# Sequential variants of a minibinder against a Rhodospirillales thioesterase

The target is Thioesterase from Rhodospirillales; the sequence shown may be one domain of it.

Target sequence: MSEAQPKRSAIEAPEAKRRSQARGGARPALEGQCKATPHTFPVRVYYEDTDAGGIVYHSNYLNFAERARTEMVRELGISQRAMLEEGEGTAFAVRSAAIDFRRPARLDDLLSVETEVIAVGGASIELGQRIIRAGDGTELVRVGVRLGYITLSGKPARIPAPVRELFAKRISERQ

Starting design, the first baseline: SDYRLIIRFPNGYQQVEDFKAKAVKQEGDVATIELENGTILTFSFSADEEDDGKFTFYLPPKKKR

A model of the two together, with the target as the first chain:
């Protein structure tokens, strides 16, 4: 079923050495961001995130973005586990995402994933995310995400007012 | 339907991913993918002024080989 696999490429052997000591993904403690500053989440690119050429797989950028969103939600004080377990169960689900790939990340890059809240609706949240190489400030990938709030049976649900208010504290300036 | 995403990099490496989708539409450097569950993904590749950062992709409407 494969097509165009790199059968006769001039691929250099990947580094045998892995991300053992270079896992500077230790997360700094982020405390209250009072002025719509984007949330930040550090990611070190590990060998497991890359292809044989040391380039991050395109799908892993979405995984990095998801982790960053999860950390922002945790810092807002929202328990996603409680949402799943209370009542019928509810969750945020990605309804759409627009991903702009500008430059690839490479093995051992330190990335900063920035997340900002663009808009808060009754049943949806719009987020903007940027994946930045920390060493030189280069924007590698930009992601726009629309989350829907749904029951676990898949029906749309209204976001509880307290939850909407927590997201609203992070809305960036709309100017 | 079955689709194949091929991303080519200046160093000669390729990333290849097979996936299922209800529909794929590509116009230039922008692709819109509707997944089976209704989720919409839009991929775009912006020009990069540095040689080592360029992406390209290919979404063939293909039969299996």
């Amino acid at each position: 079923m494969s097509e165009a696999q790199p059968k006769r490429s001039a691929i250099e052997a990947p580094e045998a050495k892995r991300r053992s000591q270079a896992r500077g993904g230790a997360r700094p403690a982020l405390e209250g961001q009072c002025k719509a500053t984007p949330h930040t989440f550090p990611v070190r690119v590990y060998y497991e995130d890359t292809d044989a050429g040391g380039i991050v797989y395109h799908s892993n950028y979405l995984n990095f973005a998801e982790r960053a969103r999860t950390e922002m939600v945790r810092e807002l004080g929202i328990s996603q586990r409680a949402m799943l377990e209370e009542g019928e169960g509810t969750a945020f689900a990605v309804r759409s995402a627009a991903i702009d790939f500008r430059r690839p990340a490479r093995l051992d890059d330190l990335l900063s994933v920035e997340t900002e809240v663009i808009a808060v609706g009754g049943a949806s949240i719009e987020l903007g995310q940027r994946i930045i190489r920390a060493g030189d400030g280069t924007e590698l990938v930009r992601v726009g995400v629309r989350l829907g709030y749904i029951t676990l049976s898949g029906k749309p649900a209204r976001i509880p007012a307290p939850v909407r208010e927590l997201f609203a504290k992070r809305i960036s300036e709309r100017q | 339907s079955d689709y194949r995403l091929i991303i080519r990099f200046p160093n000669g490496y390729q990333q290849v991913e097979d996936f299922k989708a209800k529909a794929v539409k590509q116009e230039g450097d922008v692709a819109t993918i509707e997944l089976e569950n209704g989720t919409i993904l839009t991929f775009s590749f912006s020009a990069d002024e540095e040689d080592d950062g360029k992406f390209t992709f290919y979404l063939p409407p293909k039969k299996k080989r």

Every structure and every binding effect described here is a computational prediction, not a measurement.

## Q15R and L41A

Quick pass on Q15R with L41A: the pair is predicted to hurt binding badly. In the baseline, Q15 on binder strand 2 hydrogen-bonds to target D51 and, through its side chain, to the target backbone at I55, V56 and H58, while lying against Y57. L41 on strand 4 only grazes target A97. The variant has no dependable modelled position, so its contacts cannot be read. Arginine is larger and positively charged, and probably cannot replace glutamine's close polar fit, though the pairing leaves L41A's share open. The baseline stays.

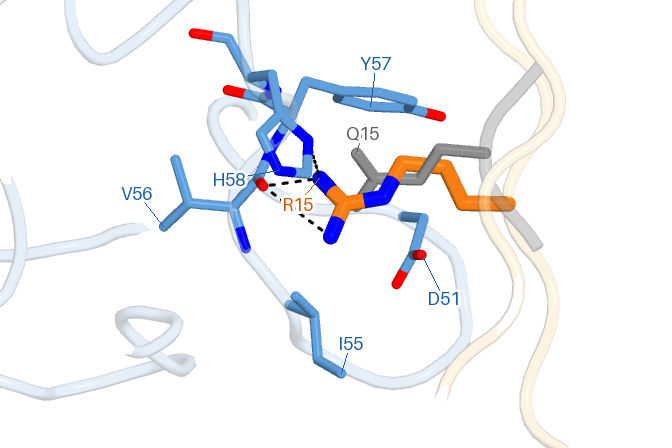
Close-up of Q15R with target residues D51, I55, V56, Y57 and H58; the old side chain is gray, the new one orange and the target blue. The close-ups each come from a single predicted structure, whose polar contacts are dashed; the description keeps to bonds found in a majority of the models.

## F45M and D48P

Per the model, binding after F45M and D48P, relative to the baseline, moves neither up nor down. F45, on strand 4, rests against target F101, and M45 does the same. D48, in the following loop, forms a salt bridge with target R103; P48 loses that charge pairing but still touches R103. Methionine is also large and nonpolar, which may be why it serves beside F101. Neither mutation is carried forward.

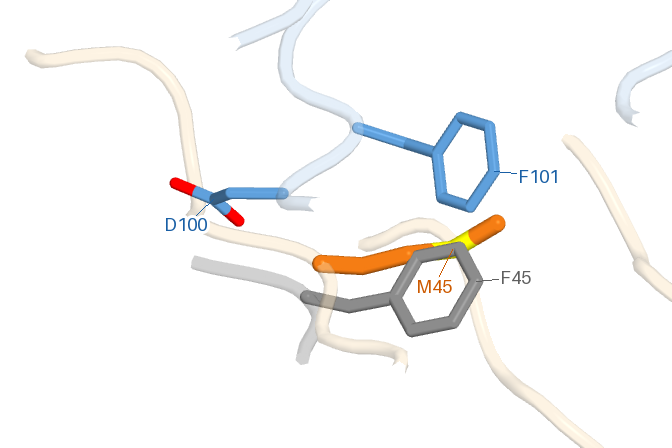
Close-up of F45M beside target residues D100 and F101, with the old binder laid onto the new pose.

## L5I and Q15I

For L5I combined with Q15I, the model expects binding to fall. L5, on strand 1, touches target H58 in the baseline, and I5 has no lasting contact. I15 lies against H58 but has none of Q15's hydrogen bonds to D51 and the target backbone. The modelled position also shifts: binder Y13 gains contact with I55, while F55 leaves R103 and P104. A plausible reason for the drop is that isoleucine's side chain cannot hydrogen-bond, although L5I may contribute. The baseline is unchanged.

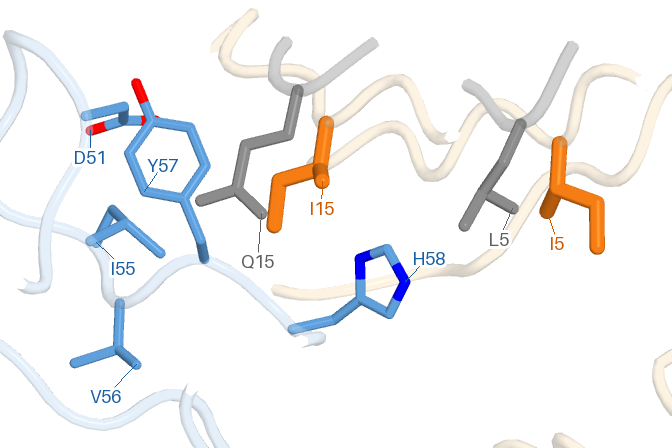
Close-up of Q15I and L5I with target residues D51, I55, V56, Y57 and H58.

## R4Q and D48G

Engineered into the baseline, R4Q and D48G together are predicted to preserve binding to the target. R4, at the start of strand 1, forms a salt bridge with target E3, and D48 forms one with R103. Q4 and G48 hold no lasting contact with the target. The binder shifts, and Y13 gains a hydrogen bond to D51. That gain may offset some of the loss, but the simplest inference is that neither salt bridge is essential here. The baseline keeps R4 and D48.

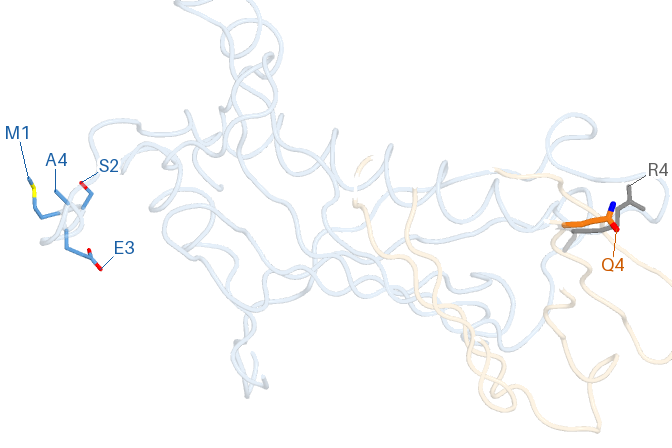
Close-up of R4Q near target residues M1, S2, E3 and A4.

## N11F and L41S

The sequence containing N11F and L41S is predicted to bind the target more loosely. N11 sits in the loop between strands 1 and 2, where it just reaches target I55; F11 has no lasting contact. S41 still grazes A97, as L41 did. After a shift in position, the backbone of binder V16 gains a hydrogen bond to Y57. These small contact changes do not explain the decline, and the pairing hides which mutation matters more. The variant is set aside.

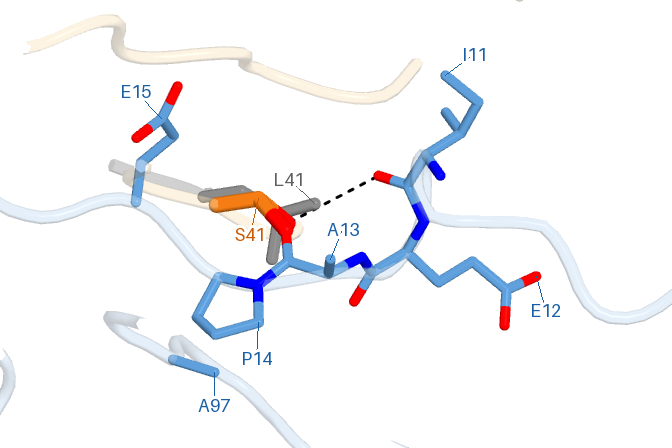
Close-up of L41S near target residues I11, E12, A13, P14, E15 and A97, with the old binder laid onto the new pose.

## I40H and S44R

Our model estimated that I40H plus S44R did not change binding. Both residues are on strand 4, which pairs backbone to backbone with a target strand: position 40 with R95 and A97, position 44 with I99 and F101. All of that pairing survives. S44's side-chain hydrogen bond to D100 gives way to R44 lying against D100, and the backbone of S46 loses its own bond to D100. Arginine's positive charge probably suits the acidic D100, which may compensate. The baseline stays the same.

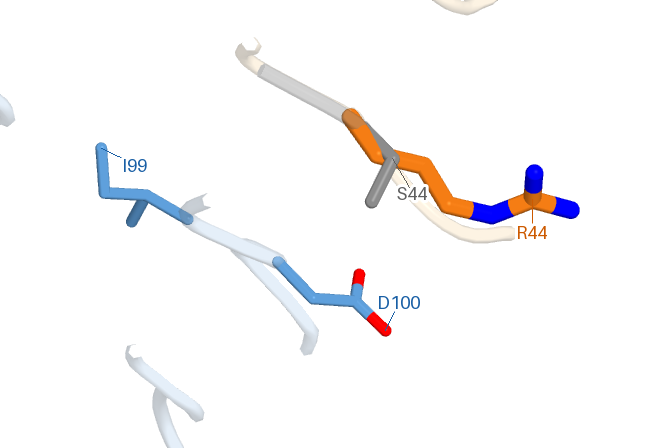
Close-up of S44R beside target residues I99 and D100.

## Q14T and E50A

Quick pass on Q14T with E50A: the pair is predicted to be binding-neutral. Q14 is on strand 2 and E50 in the loop after strand 4, and neither has a lasting contact with the target in the baseline. T14 has none either, while A50 lightly touches R103. With so little at stake at either position, an unchanged prediction is unsurprising. Neither mutation is kept.

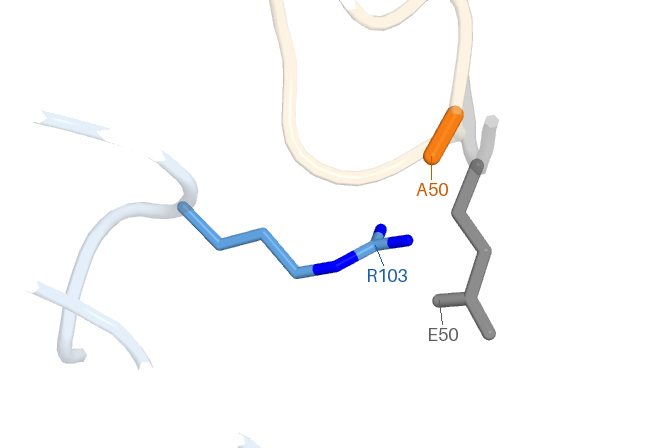
Close-up of E50A near target residue R103.

## I7T and E17P

Per the model, binding after I7T and E17P, relative to the baseline, moves sharply downward. In the baseline both residues meet target H58: I7, on strand 1, offers a nonpolar surface, and E17, on strand 2, hydrogen-bonds to it. The variant has no dependable modelled position, so the fate of these contacts is unknown. Proline lacks a backbone N–H and commonly disrupts strands, making E17P a likely contributor, but I7T is not cleared. The baseline is retained.

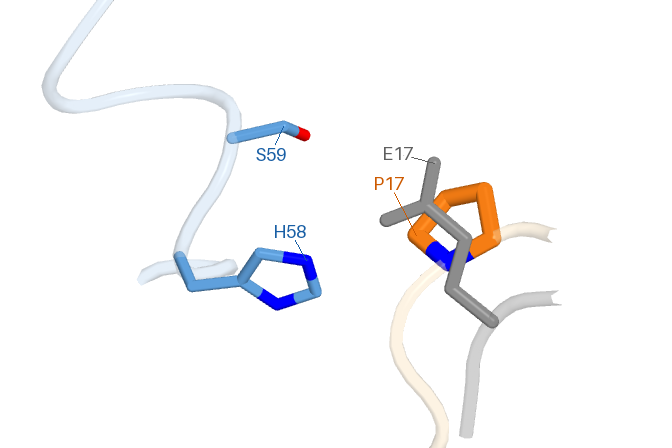
Close-up of E17P near target residues H58 and S59, with the variant laid onto the earlier design's pose.

## I40L and F55Y

For I40L together with F55Y, the model expects binding to hold. L40 keeps the backbone pairing with target R95 and A97. In the loop before strand 5, Y55 touches F101, R103 and P104 just as F55 does. The position shifts somewhat, and the V16 backbone gains a hydrogen bond to Y57. Both replacements are conservative, swapping one nonpolar side chain for another and one aromatic ring for another, which fits the steady prediction. The baseline keeps I40 and F55.

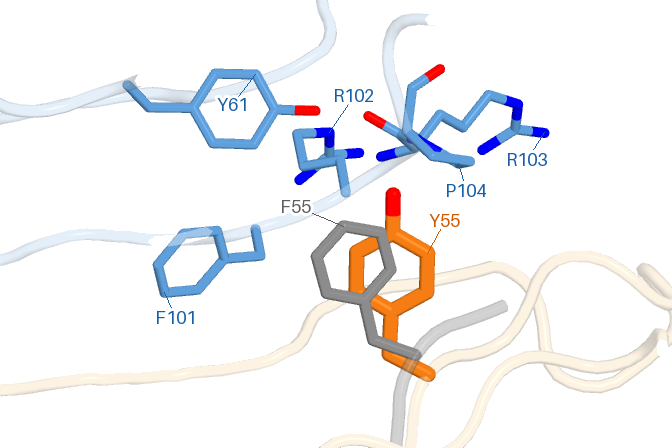
Close-up of F55Y with target residues Y61, F101, R102, R103 and P104.

## I6Q and E50D

Engineered into the baseline, I6Q and E50D are predicted to preserve binding to the target. I6, on strand 1, has no lasting target contact, unlike its neighbours L5 and I7, which both meet H58. Q6 has none either, and E50 and D50 are equally detached in the loop. Because neither position takes part in the modelled interface, the change in polarity at 6 probably goes unnoticed by the target. The baseline does not change.

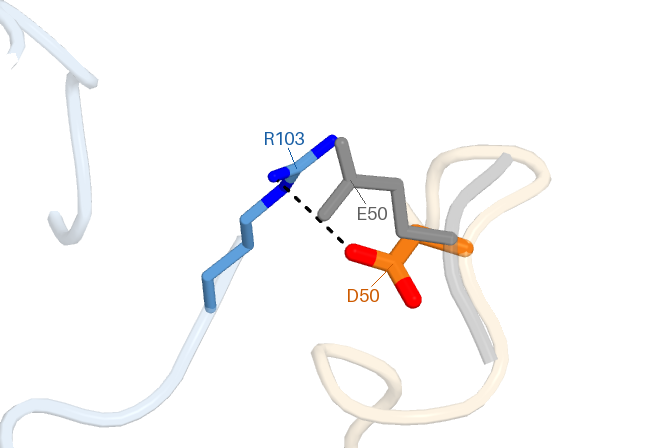
Close-up of E50D near target residue R103, with the old binder laid onto the new pose.

## D52S and R65L

The sequence containing D52S and R65L is predicted to bind the target with unchanged tightness. D52, in the loop before strand 5, forms a salt bridge with target R106 that uncharged S52 cannot make. R65, at the chain's end, has no lasting contact before or after mutation. The position shifts: V16's backbone gains a bond to Y57, Q15 loses its bond to the I55 backbone, and F55 leaves R103. The R106 salt bridge therefore seems dispensable in this context. The variant is not adopted.

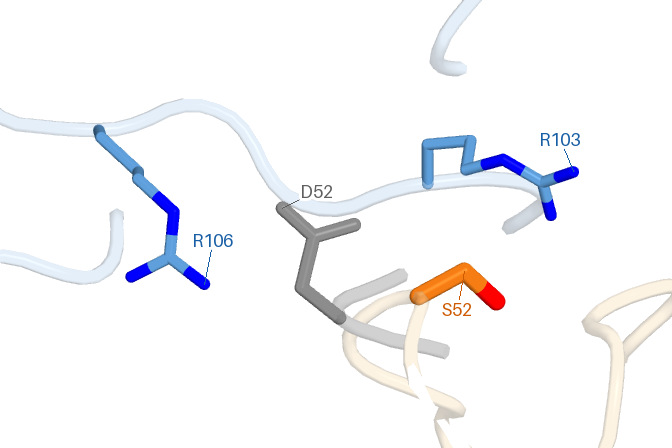
Close-up of D52S near target residues R103 and R106.

## F45R and E50D

Our model estimated that F45R plus E50D did not change binding. F45 lies against target F101 on strand 4, whereas R45 makes only slight contact with D100 and F101. D50 now grazes R103, and Y13 gains a hydrogen bond to D51. Arginine's charge may find some compensation near acidic D100, so an aromatic ring does not look strictly necessary at 45. The baseline retains F45 and E50.

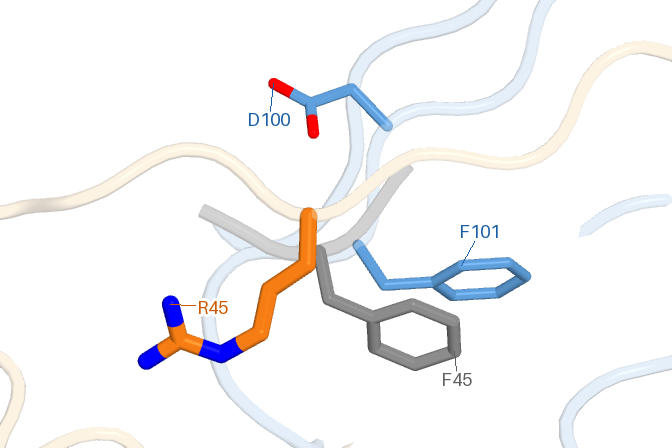
Close-up of F45R beside target residues D100 and F101.

## T39Y and S44V

Quick pass on T39Y with S44V: the pair is predicted to hurt binding. T39, at the start of strand 4, hydrogen-bonds through its side chain to the backbone of target V94. Y39 touches V94 and R95 but loses that bond. V44 keeps the backbone pairing with I99 and F101, yet loses serine's hydrogen bond to D100. Binder F43 gains contact with H58 as the position shifts. S44R lost the same D100 bond without a predicted cost, so the change at 39 may weigh more, though this pair cannot settle it. The baseline stays.

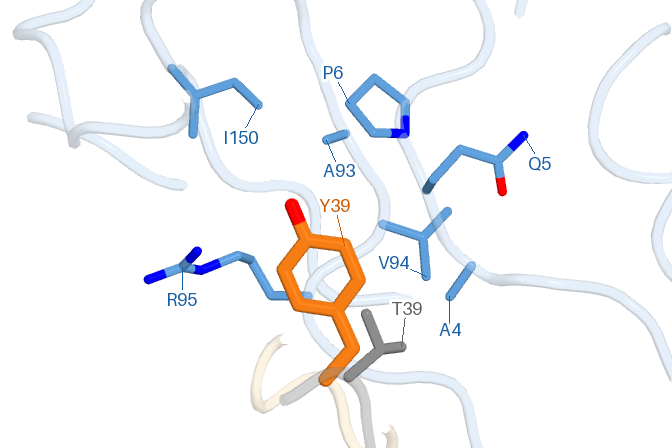
Close-up of T39Y with target residues A4, Q5, P6, A93, V94, R95 and I150.

## R4N and F43E

Per the model, binding after R4N and F43E, relative to the baseline, moves sharply downward. R4 pairs with target E3, while F43, on strand 4, rests against I99 and F101. No dependable position emerges for the variant. Since R4Q was tolerated alongside D48G, F43E is the likelier problem: it places a negative charge where the baseline has a nonpolar contact. That remains an inference, as the two mutations were not separated. The baseline is unaltered.

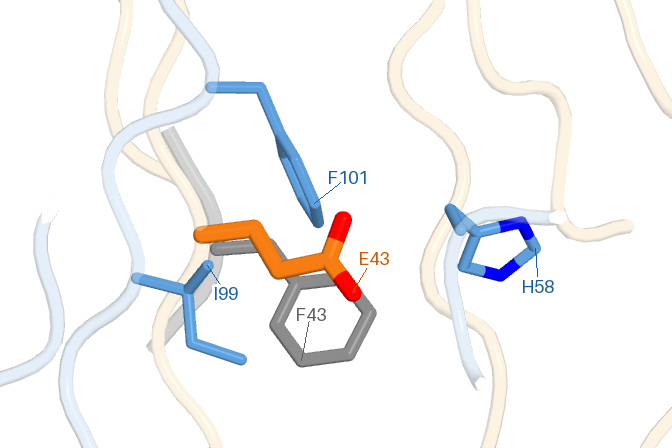
Close-up of F43E with target residues H58, I99 and F101.

## F9K and F19Y

For F9K combined with F19Y, the model expects binding to rise. F9, at the end of strand 1, touches target I55 and P104; K9 instead forms a salt bridge with D51. Y19, on strand 2, lightly touches H58, where F19 had no lasting contact. As the position shifts, V16's backbone bonds to Y57, I40 meets S96 and F43 meets L62. Q15 loses its bond to the I55 backbone, E17 its bond to H58, and F55 its contact with R103. Lysine's positive charge suits acidic D51, a likely part of the gain, but F19Y's share is unknown. Both mutations enter the baseline.

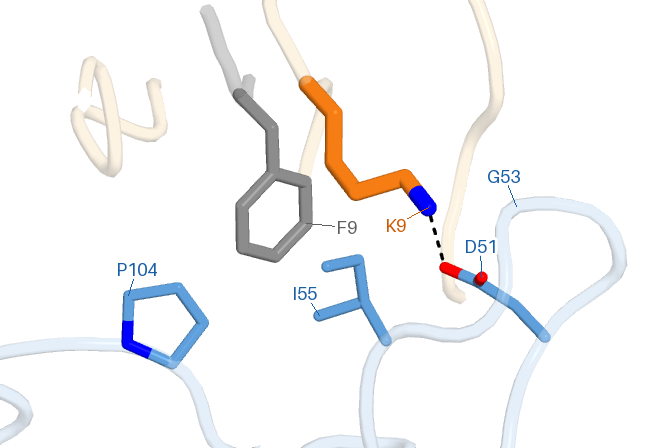
Close-up of F9K with target residues D51, G53, I55 and P104.

## T39F and F45V

Engineered into the new baseline, T39F and F45V are predicted to loosen binding to the target severely. T39 hydrogen-bonds to the V94 backbone, and F45 lies against F101. The variant yields no dependable position, so neither replacement's contacts can be judged. Phenylalanine's side chain cannot make threonine's hydrogen bond, a reasonable suspect given the decline with T39Y. Valine is also smaller than phenylalanine, so F45V may share the blame. The baseline keeps T39 and F45.

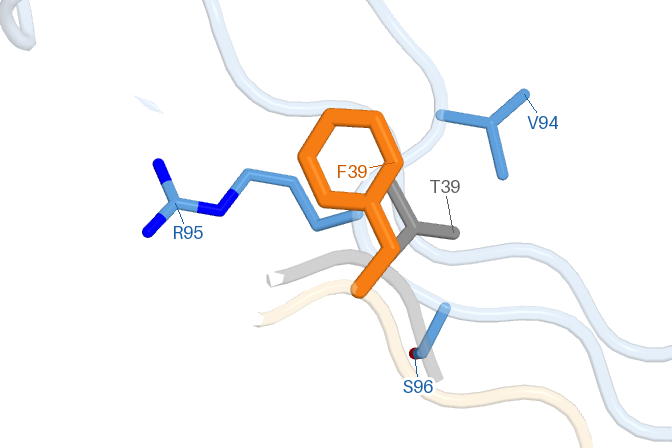
Close-up of T39F with target residues V94, R95 and S96.

## Q15E and N37D

The sequence containing Q15E and N37D is predicted to bind the target more tightly. Q15 now hydrogen-bonds to D51, H58 and the backbone of V56 and H58. E15 gives up D51 and V56 but keeps both kinds of bond to H58, and still touches Y57. N37 and D37, in the loop before strand 4, have no lasting contact. Nearby, N11 gains a hydrogen bond to D51 and contact with I55, and P10 reaches P104; L5 leaves H58, V16 loses its Y57 bond and F43 leaves L62. Glutamate's negative charge may suit H58, which can carry positive charge, though N37D is not excluded. Both mutations join K9 and Y19 in the baseline.

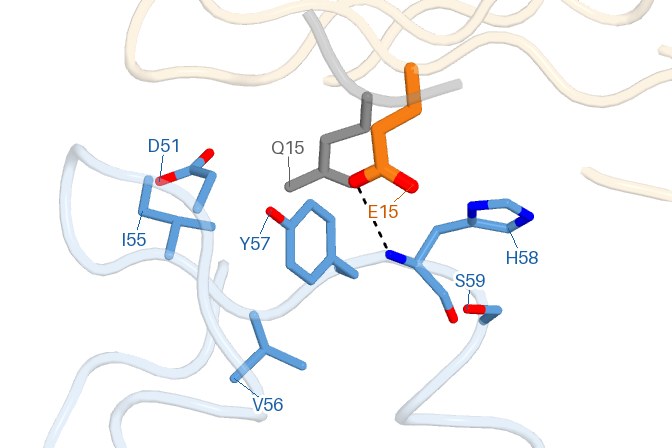
Close-up of Q15E with target residues D51, I55, V56, Y57, H58 and S59.

## N11V and S46W

Our model estimated that N11V plus S46W greatly diminished binding. N11 hydrogen-bonds to D51 and touches I55 in the current baseline. S46, in the loop after strand 4, bonds to D100 through both side chain and backbone, and pairs with the backbone of F101. The variant has no dependable position. Valine cannot make asparagine's side-chain bond, and tryptophan is far bulkier than serine; either could plausibly do harm, and the pair does not separate them. The baseline is kept.

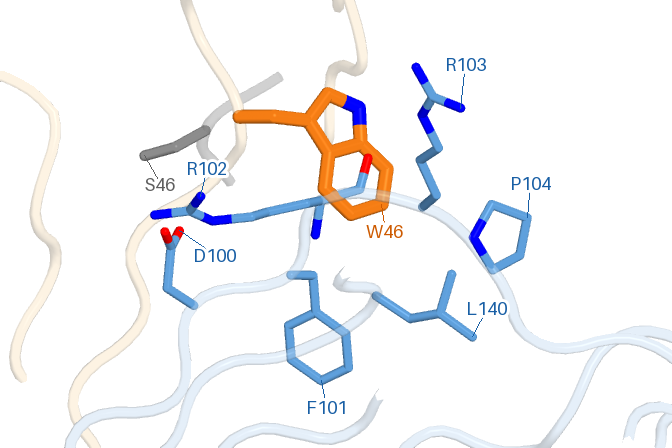
Close-up of S46W with target residues D100, F101, R102, R103, P104 and L140, with the variant laid onto the earlier design's pose.

## I40W and F57Y

Quick pass on I40W with F57Y: the pair is predicted to hurt binding badly. W40 keeps the backbone pairing with R95 and A97 and adds contact with S96. On strand 5, F57 touches F101, but Y57 has no lasting contact. F43 gains F101, while F45 leaves R102. Tryptophan's bulk may be poorly accommodated, since the smaller H40 and L40 were tolerated, but the visible contact changes do not fully explain so large a drop. The baseline stands.

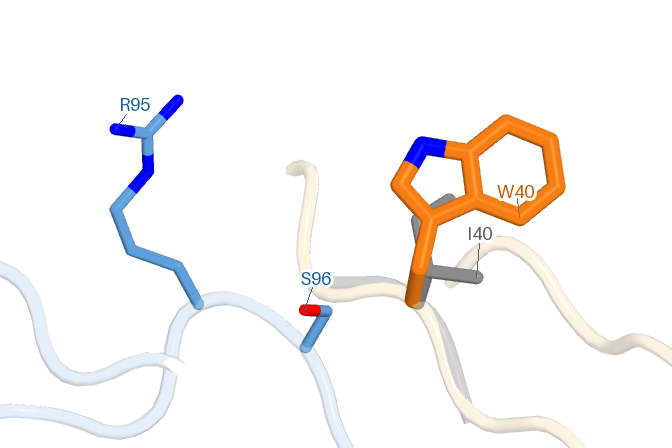
Close-up of I40W beside target residues R95 and S96.

## The final design

The overall best is the baseline carrying F9K, Q15E, F19Y and N37D, with binding predicted to be far stronger than the starting design's.

Final design: SDYRLIIRKPNGYQEVEDYKAKAVKQEGDVATIELEDGTILTFSFSADEEDDGKFTFYLPPKKKR

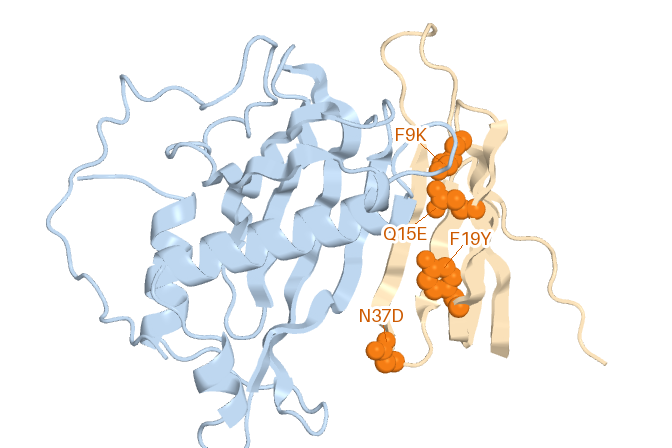
The whole final complex, with the target pale blue, the binder pale orange and the side chains that differ from the start shown as orange spheres.

## What this target wants from a binder

The predictions favor a binder whose strand 4 pairs with the target strand from R95 to F101. Position 39 favors a small side chain able to hydrogen-bond to the V94 backbone; both aromatic replacements came with losses, though always beside another mutation. Position 43 favors a nonpolar ring near I99, and acid there is suspect. Position 40 tolerates leucine and histidine, while tryptophan is doubtful. Position 45 is more forgiving: methionine and arginine held, and valine's part in a loss is unresolved. At 44, the backbone pairing seems to matter more than serine's own bond to D100.

Around D51 and H58, the predictions favor lysine at 9 and glutamate at 15, with asparagine at 11 adding a polar contact. Arginine and isoleucine at 15 accompanied losses, as did phenylalanine and valine at 11. Positions 7 and 17 are best left as isoleucine and glutamate, avoiding proline in the strand.

At the rim, acidic residues at 48, 49 and 52 meet R102 and R103 in the final model, but losing the charge at 48 or 52 cost nothing in the starting context. Position 46 favors a small polar residue near D100, and bulk there is a risk. Aromatic rings at 55 and 57 suit the surface around F101; tyrosine held at 55 but remains in doubt at 57.